The target is a BrnT family toxin from Pseudomonadota.

Target sequence: MFDGPVMTEEDARLAYGEQRINLIGMLHGQVVHLTYTERGDDLHIISLRKASSHETRQFARWVSSHP

Starting antibody Fv, with the heavy and light chains each numbered sequentially: VH: QVQLKQSGPGLVQPSQSLSITCTVSGFSSTNNFIHWVRQSPGKGLEWLGLIFFNPFNSYSPAFISRLSISEDNSKSQVFFKMNSLQADDTAIYFCARIDILDDEFTMDYWGQGTSVTVSS VL: DIVMTQSQKFMSTTVGDRVSITCKASQNIRNFLAWYQQKPGQSPKLLIYSASNRYTGVPDRFTGSGSGTDFTLTISNMQSEDLADYFCQQHFSASSATFGGGTKLEIK

The two are predicted to dock like this:
Amino acid sequence: MFDGPVMTEEDARLAYGEQRINLIGMLHGQVVHLTYTERGDDLHIISLRKASSHETRQFARWVSSHP
Amino acid sequence: QVQLKQSGPGLVQPSQSLSITCTVSGFSSTNNFIHWVRQSPGKGLEWLGLIFFNPFNSYSPAFISRLSISEDNSKSQVFFKMNSLQADDTAIYFCARIDILDDEFTMDYWGQGTSVTVSS
Amino acid sequence: DIVMTQSQKFMSTTVGDRVSITCKASQNIRNFLAWYQQKPGQSPKLLIYSASNRYTGVPDRFTGSGSGTDFTLTISNMQSEDLADYFCQQHFSASSATFGGGTKLEIK
Repeated sequence: MFDGPVMTEEDARLAYGEQRINLIGMLHGQVVHLTYTERGDDLHIISLRKASSHETRQFARWVSSHP
Repeated sequence: QVQLKQSGPGLVQPSQSLSITCTVSGFSSTNNFIHWVRQSPGKGLEWLGLIFFNPFNSYSPAFISRLSISEDNSKSQVFFKMNSLQADDTAIYFCARIDILDDEFTMDYWGQGTSVTVSS
Repeated sequence: DIVMTQSQKFMSTTVGDRVSITCKASQNIRNFLAWYQQKPGQSPKLLIYSASNRYTGVPDRFTGSGSGTDFTLTISNMQSEDLADYFCQQHFSASSATFGGGTKLEIK
């Protein structure tokens, strides 16, 4: 499970029949970026990586503005 | 020490299902991110899928139609099921853990392997 | 899918030699490349991650290099315990973690 709030955004890039969601959240002291899609009861991971420096600052600002 | 212990049958008849349990110990976190990989003489190492934590997973396109991976965190267990086995599914099946702090999602701890023979 | 190719399936060597094992990716994977060692009857063991970083406990005679599409694992001062199969693995594509076909080191 993610440690605290997650920042989500619908990815407008086209994948036929699939809606992609970008997520930035904290896991064990690491800010990660996750892209996934919904398939039935599962959330299928498209990509999982460390957040970039830019994304980490974006997440930190967002968390600070949403107590 | 992190250990991954695998259980499951060694002999499976054609068209039957394979079920393997991977039990993780020596790890106090809920971040047991488990890959499944198989190894055969003809095809080498093949990645099958990943469970990150419910409901997040990923499956190889070649296996997605007949593979499911699930978990029971209360028992530190990950379950692998593959349906409709044929002779060319004969392989050693491994579970492997990754550390999310590794950007490459590399497999630093491996189970001992489950040798599976599909009788022809 | 990203195809990982290890063009040499077998390499002959002797103790004390310098051995280089190559791995080629079908597309640019930056430095997202790992190397594994596997001895008979054992599970693979992680040697190198991020193309050039040695995993904990790996002797410094193991060196990873390369980026983009061409990668090399070099073993300097080859030891008898280094006789094994070596596999490269990419995880650049989030949809799969594909492996090279492996390179087996054999005694000359």

All structures and binding effects described here are computed predictions, and none has been measured.

Q: Heavy F56, in CDR-H2, packs against target F2, L34, Y36, L43 and I45. Is F to I at heavy position 56 predicted to strengthen binding?

A: No, it probably weakens it, and the starting design remains the parent, the one on which the next is built. No reliable pose emerges. Isoleucine may be too small and branched to span this hydrophobic patch as a flat ring does.

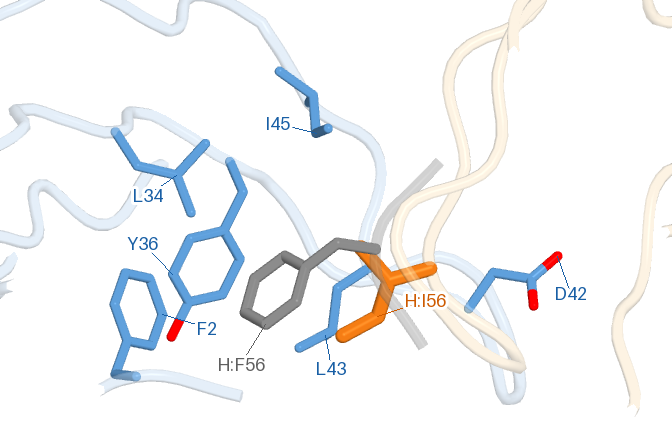
Heavy F56I overlaid on the parent's pose near target F2, L34, Y36, L43 and I45, with the old side chain gray, the new one orange and target residues blue. Throughout, dashed lines are the polar contacts of just the one model drawn; only those that persist from model to model count as bonds in the text.

Q: Heavy N57 hydrogen-bonds to target D42 and pairs its backbone with target L43 and I45, while heavy F105 lies against target L48 and R49. Is predicted binding enhanced by combining heavy F to G at 56, N to S at 57 and F to W at 105?

A: No, it is essentially unaltered, and the parent stays. The pose shifts, and heavy G56 and S57 make no lasting contact. Heavy W105 additionally reaches target V32 and K50, and heavy F33 meets target I45. These gains may offset the losses in CDR-H2.

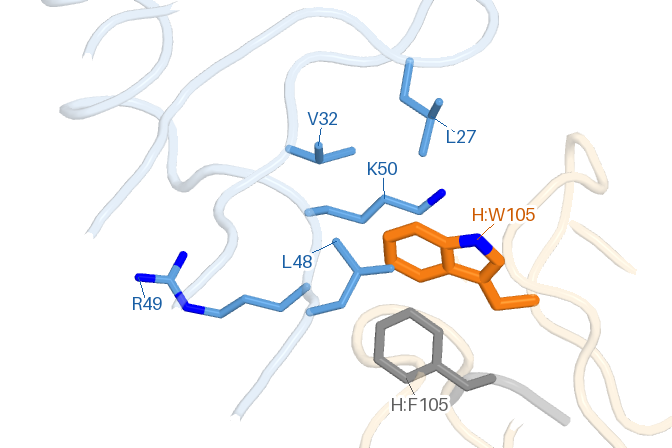
Heavy F105W with target L27, V32, L48, R49 and K50.

Q: Heavy P55 packs and pairs its backbone with target L43, and light A94 grazes target I45, I46 and L48. True or false: heavy P to W at 55, heavy F to Q at 105 and light A to F at 94 would together cost predicted binding.

A: True, much is lost, and the design is dropped. The antibody cannot be placed with confidence. Crowding by the new rings or loss of the heavy F105 ring could be responsible.

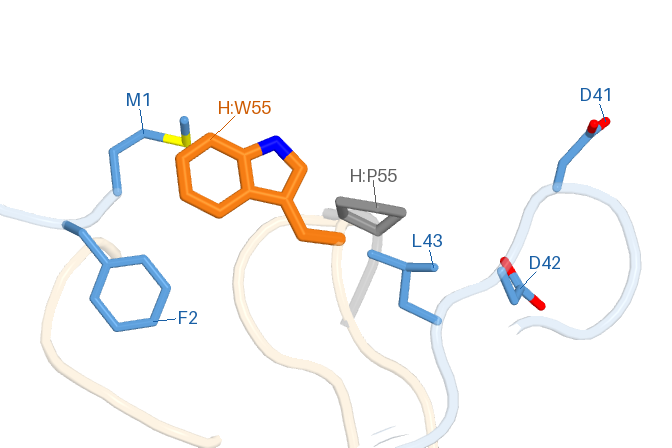
Heavy P55W overlaid on the parent's pose near target D41, D42 and L43.

Q: Heavy N31 brushes target H28, heavy F52 contacts target L27, I45 and L48, and the heavy L101 backbone bonds to target K50. Are heavy N to E at 31, F to L at 52 and L to R at 101 likely to strengthen binding in the model?

A: Yes, likely, and this design becomes the parent. Heavy E31 hydrogen-bonds to target H28 and the target M1 backbone. Heavy L52 keeps target I45 and L48, heavy F33 picks up target L27, and heavy R101 only skims target Q30. Glutamate's reach may help, though the three substitutions share the credit.

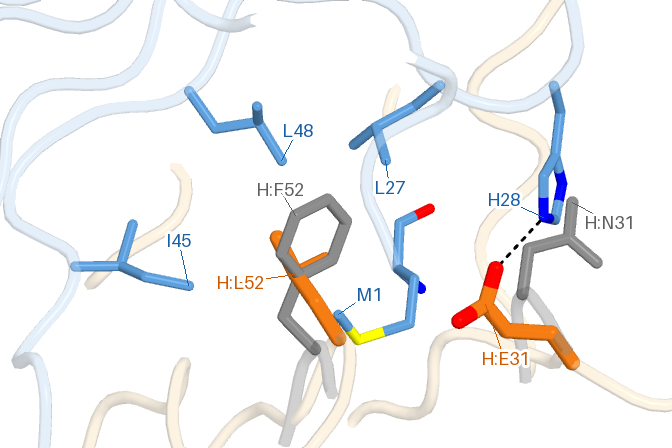
Heavy F52L and N31E with target M1, L27, H28, I45 and L48.

Q: Heavy S29 is in faint contact with target H28, and heavy S58 hydrogen-bonds to the target I45 backbone. Is modelled binding enhanced by heavy S to L at 29 with S to N at 58?

A: No, it is greatly diminished, and neither is kept. The pose becomes uncertain. A small hydroxyl may fit against the target strand better than an amide, but the leucine could equally be at fault.

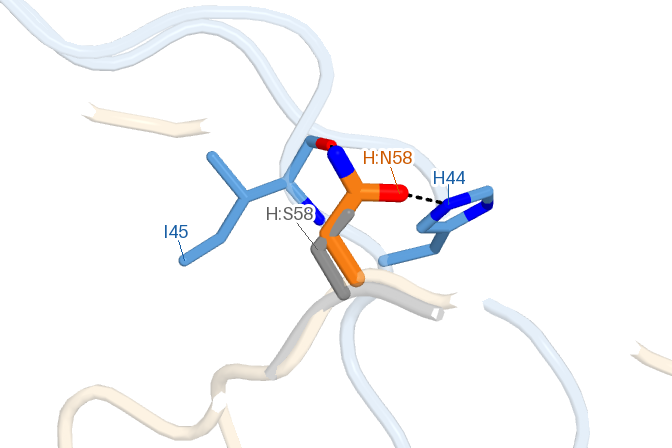
Heavy S58N with target H44 and I45.

Q: Heavy P55 still rests on target L43 and bonds to its backbone. True or false: P to Q at heavy position 55, alone, would cost predicted binding.

A: True, the loss is large, so proline stays. No dependable complex is found. Proline's rigid ring probably shapes the loop for backbone pairing, which would also fit the earlier result with tryptophan.

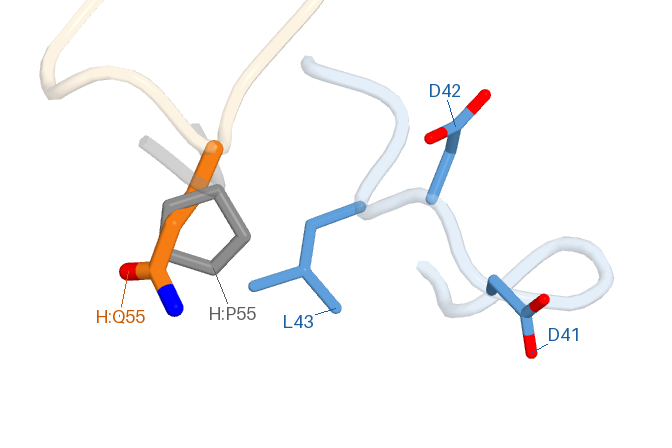
Heavy P55Q with target D41, D42 and L43.

Q: Heavy N57 meets target D42 with its side chain and target L43 and I45 with its backbone. Is N to F at heavy position 57 expected to strengthen binding?

A: No, it is probably neutral, and the parent is unchanged. Heavy F57 gives up the hydrogen bond to target D42 but still lies against it and keeps the backbone pairing. The side-chain hydrogen bond therefore seems dispensable.

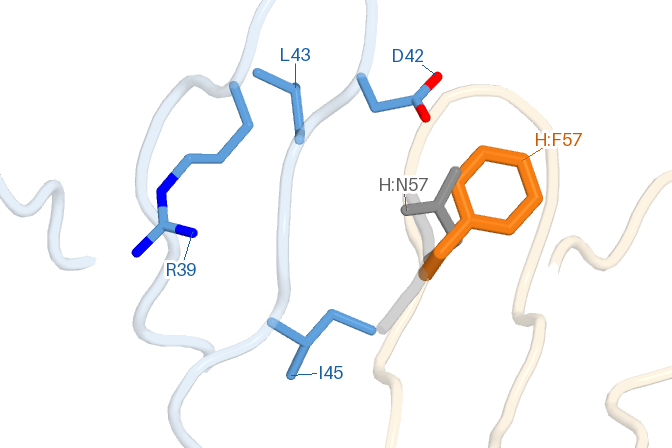
Heavy N57F with target R39, D42, L43 and I45.

Q: Heavy L52 sits against target I45 and L48. Is predicted binding enhanced by L to Y at heavy position 52?

A: No, it is sharply diminished, and leucine stays. The model settles on no clear pose. Since phenylalanine fits here in the starting design, tyrosine's hydroxyl may be the difficulty, adding length and polarity among hydrocarbon side chains.

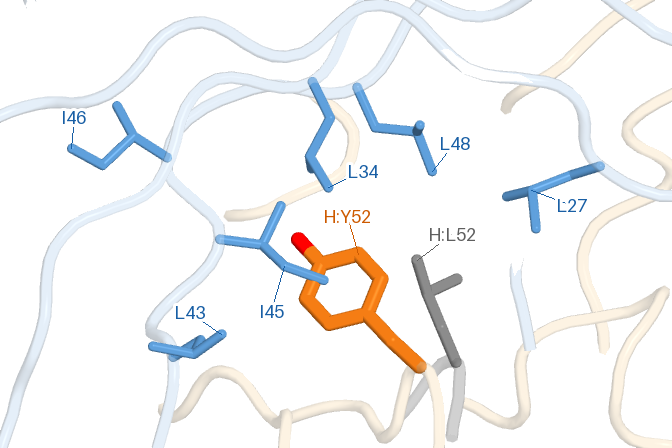
Heavy L52Y overlaid on the parent's pose near target L27, L34, L43, I45, I46 and L48.

Q: Heavy E31 bonds to target M1 and H28, heavy N54 has no stable contact, and heavy N57 bonds to target D42. True or false: heavy E to D at 31, N to T at 54 and N to K at 57 would cost predicted binding.

A: False; binding is retained at about the same level, and the parent stays. The shorter heavy D31 holds target H28 but misses M1, heavy T54 stays clear of the target, and heavy K57 forms a salt bridge with target D42. Gain and loss may cancel.

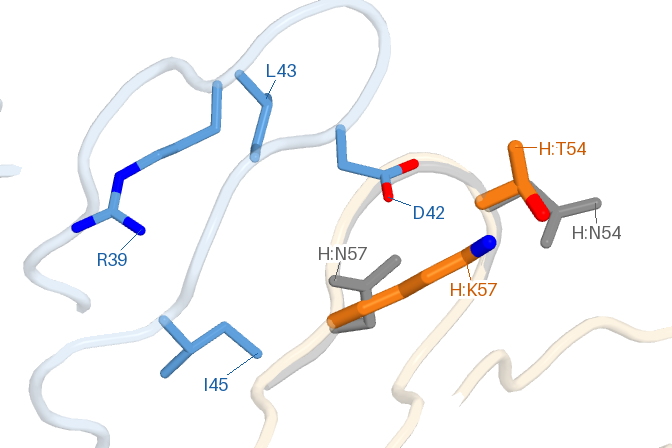
Heavy N57K and N54T with target R39, D42, L43 and I45.

Q: Heavy N57 and S58 line the target strand from D42 to I45, and heavy R101 grazes target Q30. Are heavy N to I at 57, S to V at 58 and R to S at 101 predicted to strengthen binding?

A: No, they probably weaken it severely, and all are discarded. No convincing pose results. Valine lacks serine's hydroxyl, and two adjacent branched side chains may strain the loop, though the cause is not isolated.

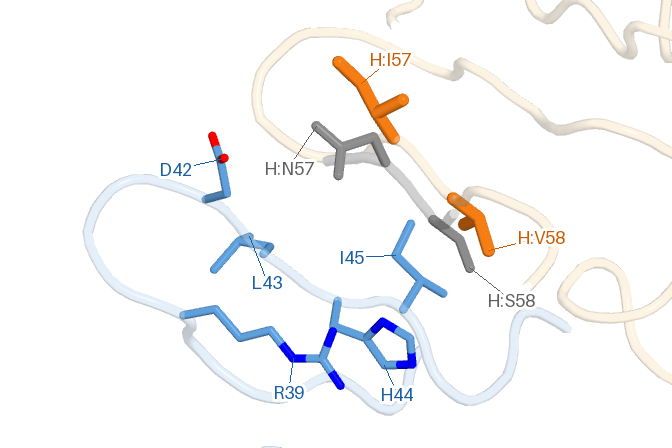
Heavy N57I and S58V with target R39, D42, L43, H44 and I45.

Q: Heavy F33 covers target L27 and H28, while light S95 touches target I45 and bonds to the target I46 backbone. Is computed binding enhanced by heavy F to H at 33 with light S to N at 95?

A: No, it is heavily diminished, so the parent stands. The antibody has no well-defined placement. Both new side chains put polar groups beside hydrophobic target residues, and either could be costly.

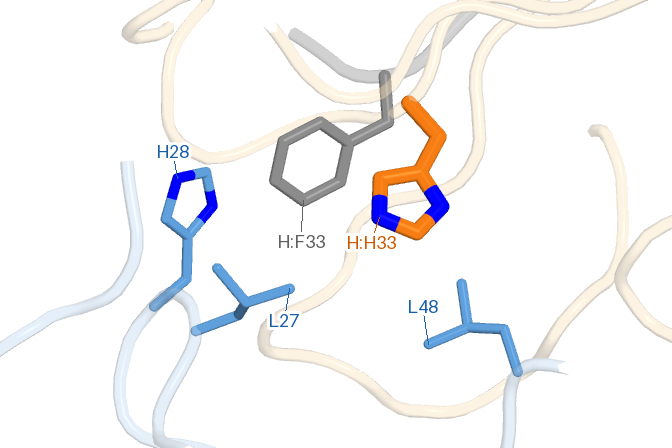
Heavy F33H overlaid on the parent's pose near target L27, H28 and L48.

Q: Heavy F56 still spans the patch around target L34 and Y36. True or false: F to G at heavy position 56, this time alone, would cost predicted binding.

A: True, binding is lost, and phenylalanine stays. Heavy G56 only brushes target L43 and I45. Heavy F53 trades target L27 for L43, and heavy E31 loses its bond to target H28. Removing the ring seems to unsettle its neighbors, so the earlier neutral result with glycine may have depended on the accompanying substitutions and shifted pose.

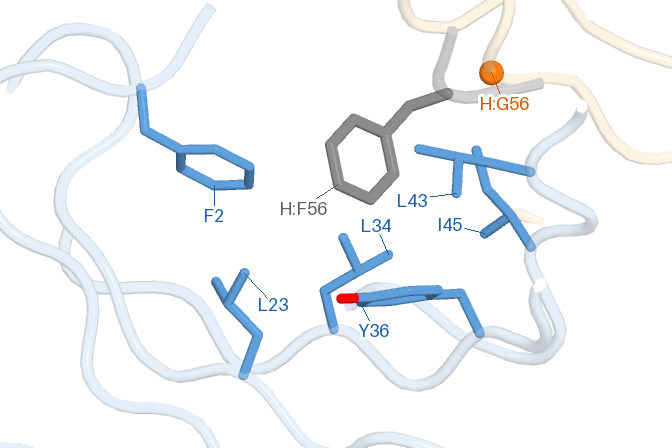
Heavy F56G with target F2, L23, L34, Y36, L43 and I45.

Q: Heavy E31 bonds to target M1 and H28, and heavy F56 occupies the hydrophobic patch. Are heavy E to Q at 31 and F to N at 56 likely to strengthen modelled binding?

A: No, they probably weaken it greatly, and neither is carried forward. The pose is unreliable. An amide is a poor match for that patch, and losing the charge at heavy 31 may add to the cost.

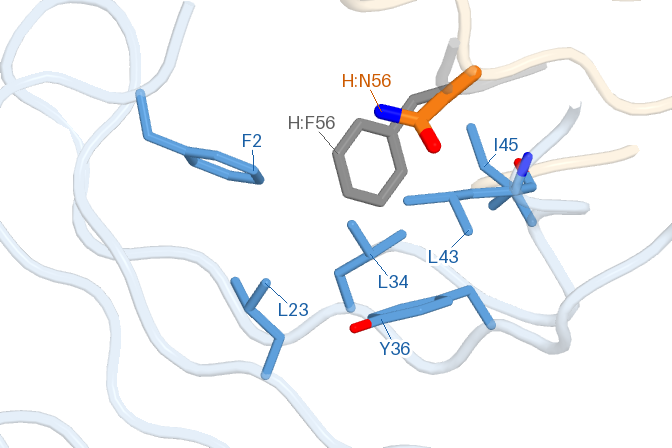
Heavy F56N overlaid on the parent's pose near target F2, L23, L34, Y36, L43 and I45.

Q: Heavy S29 skims target H28, and heavy F53 nestles against target M1, F2 and L27. Is predicted binding enhanced by heavy S to L at 29 with F to S at 53?

A: No, it is far weaker, and the parent is kept. No trustworthy pose is obtained. Serine cannot replace the ring's hydrophobic surface, but heavy L29 also appears in an earlier much weaker design, so either may be responsible.

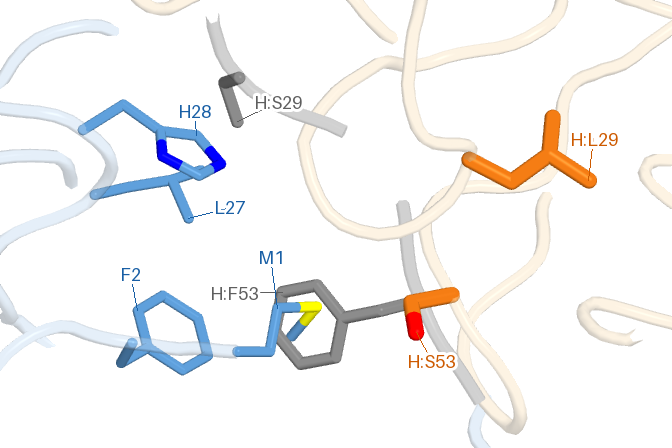
Heavy F53S and S29L with target M1, F2, L27 and H28.

Q: Heavy N57 hydrogen-bonds to target D42, while light R30 makes no regular target contact. True or false: heavy N to K at 57 with light R to E at 30 would cost predicted binding.

A: False; the design gains binding and becomes the parent. Heavy K57 forms a salt bridge with target D42 and preserves the backbone pairing, and heavy P55 now touches that aspartate too. The charge pair plausibly helps. Light E30 stays off the target, but an indirect contribution cannot be excluded.

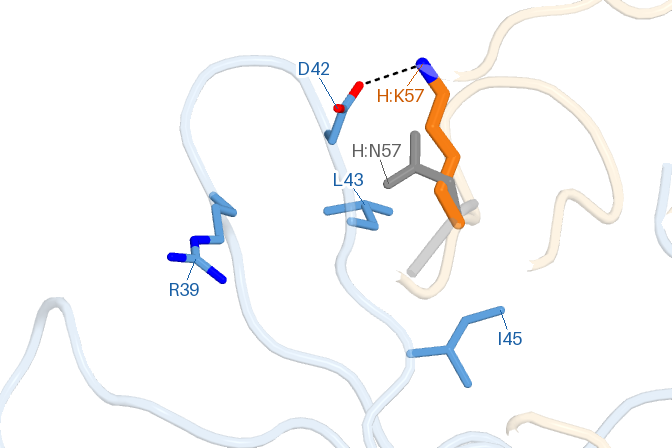
Heavy N57K with target R39, D42, L43 and I45.

Q: Heavy K57 pairs with target D42, and heavy R101 lightly touches target Q30. Are heavy K to N at 57 and R to L at 101, both starting residues, predicted to strengthen binding?

A: No, they probably weaken it, and the parent stays. The salt bridge reverts to a hydrogen bond, while heavy L101 leans on target H28. This fits a benefit from lysine, although losing arginine may also matter.

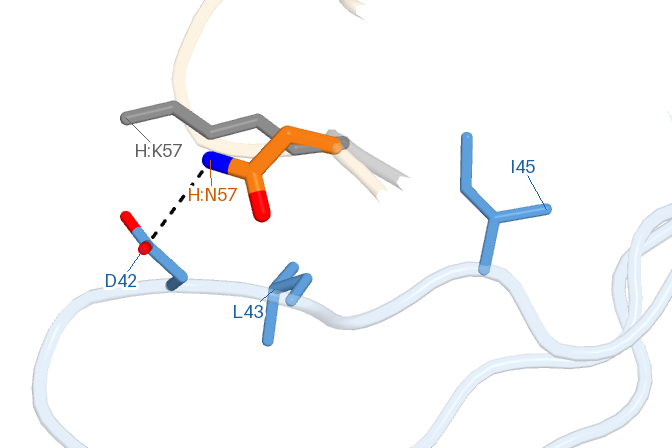
Heavy K57N with target D42, L43 and I45.

Q: In the current parent, light S95 in CDR-L3 lies against target I45 and S47. Is computed binding enhanced by S to P at light position 95?

A: Yes, enhanced, and this becomes the parent. Light P95 keeps both contacts, and heavy S58 now packs against target I45. Heavy L52 loses target L48, and heavy D103 loses its salt bridge with target K50. The contacts alone do not explain the gain; proline may stiffen the loop and suit the hydrophobic isoleucine.

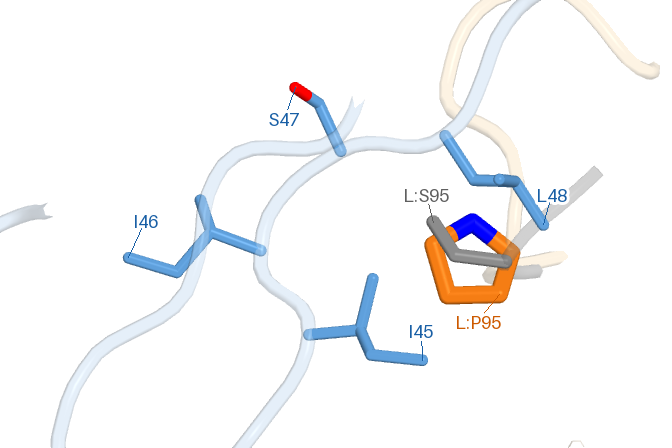
Light S95P with target I45, I46, S47 and L48.

Q: Heavy L52 now packs only against target I45. True or false: L to Y at heavy position 52 would cost this parent some predicted binding.

A: True, a great deal is lost, and leucine is kept. Heavy Y52 reaches target L27, I45 and L48, but heavy E31 loses target M1, heavy P55 loses target D42, and heavy S58 no longer packs against target I45. Tyrosine may wedge its neighbors away, so touching more residues need not mean a better fit.

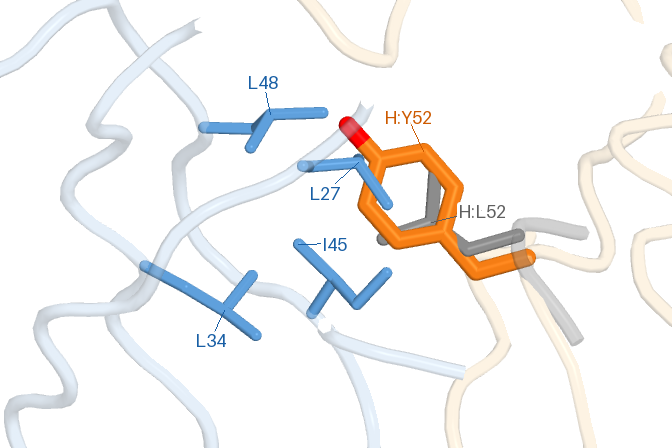
Heavy L52Y with target L27, L34, I45 and L48.

The best design carries heavy N31E, F52L, N57K and L101R with light R30E and S95P. It has a confidently modelled interface and is predicted to bind far better than the start.

Final sequence: VH: QVQLKQSGPGLVQPSQSLSITCTVSGFSSTENFIHWVRQSPGKGLEWLGLILFNPFKSYSPAFISRLSISEDNSKSQVFFKMNSLQADDTAIYFCARIDIRDDEFTMDYWGQGTSVTVSS VL: DIVMTQSQKFMSTTVGDRVSITCKASQNIENFLAWYQQKPGQSPKLLIYSASNRYTGVPDRFTGSGSGTDFTLTISNMQSEDLADYFCQQHFSAPSATFGGGTKLEIK

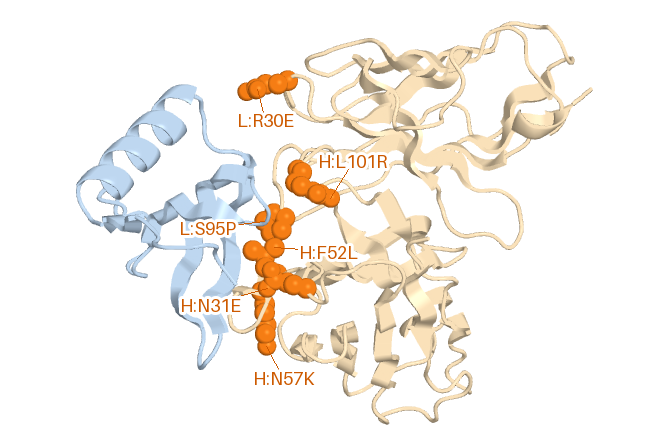
The final complex, with the target pale blue, the antibody pale orange and side chains that differ from the start as orange spheres.

Against this target, the predictions favor a CDR-H2 that pairs its backbone with target L43 and I45. They favor proline at heavy 55, lysine at heavy 57 facing target D42, and phenylalanine at heavy 56 on the patch formed by target F2, L34, Y36, L43 and I45. Leucine at heavy 52 and proline at light 95 supply compact hydrophobic contacts with target I45.

With less isolated evidence, they also favor serine at heavy 58, glutamate at heavy 31 reaching target M1 and H28, and phenylalanines at heavy 33 and 53 around target L27. On the CDR-H3 side, the final model has heavy F105 against target L48, R49 and K50, with heavy E104 and the heavy R101 backbone holding that lysine.

The predictions argue against tyrosine at heavy 52, replacing proline at heavy 55, and shrinking the ring at heavy 56. Polar replacements for the interface phenylalanines and larger side chains at heavy 29 or 58 also look risky, though these appear only in combinations.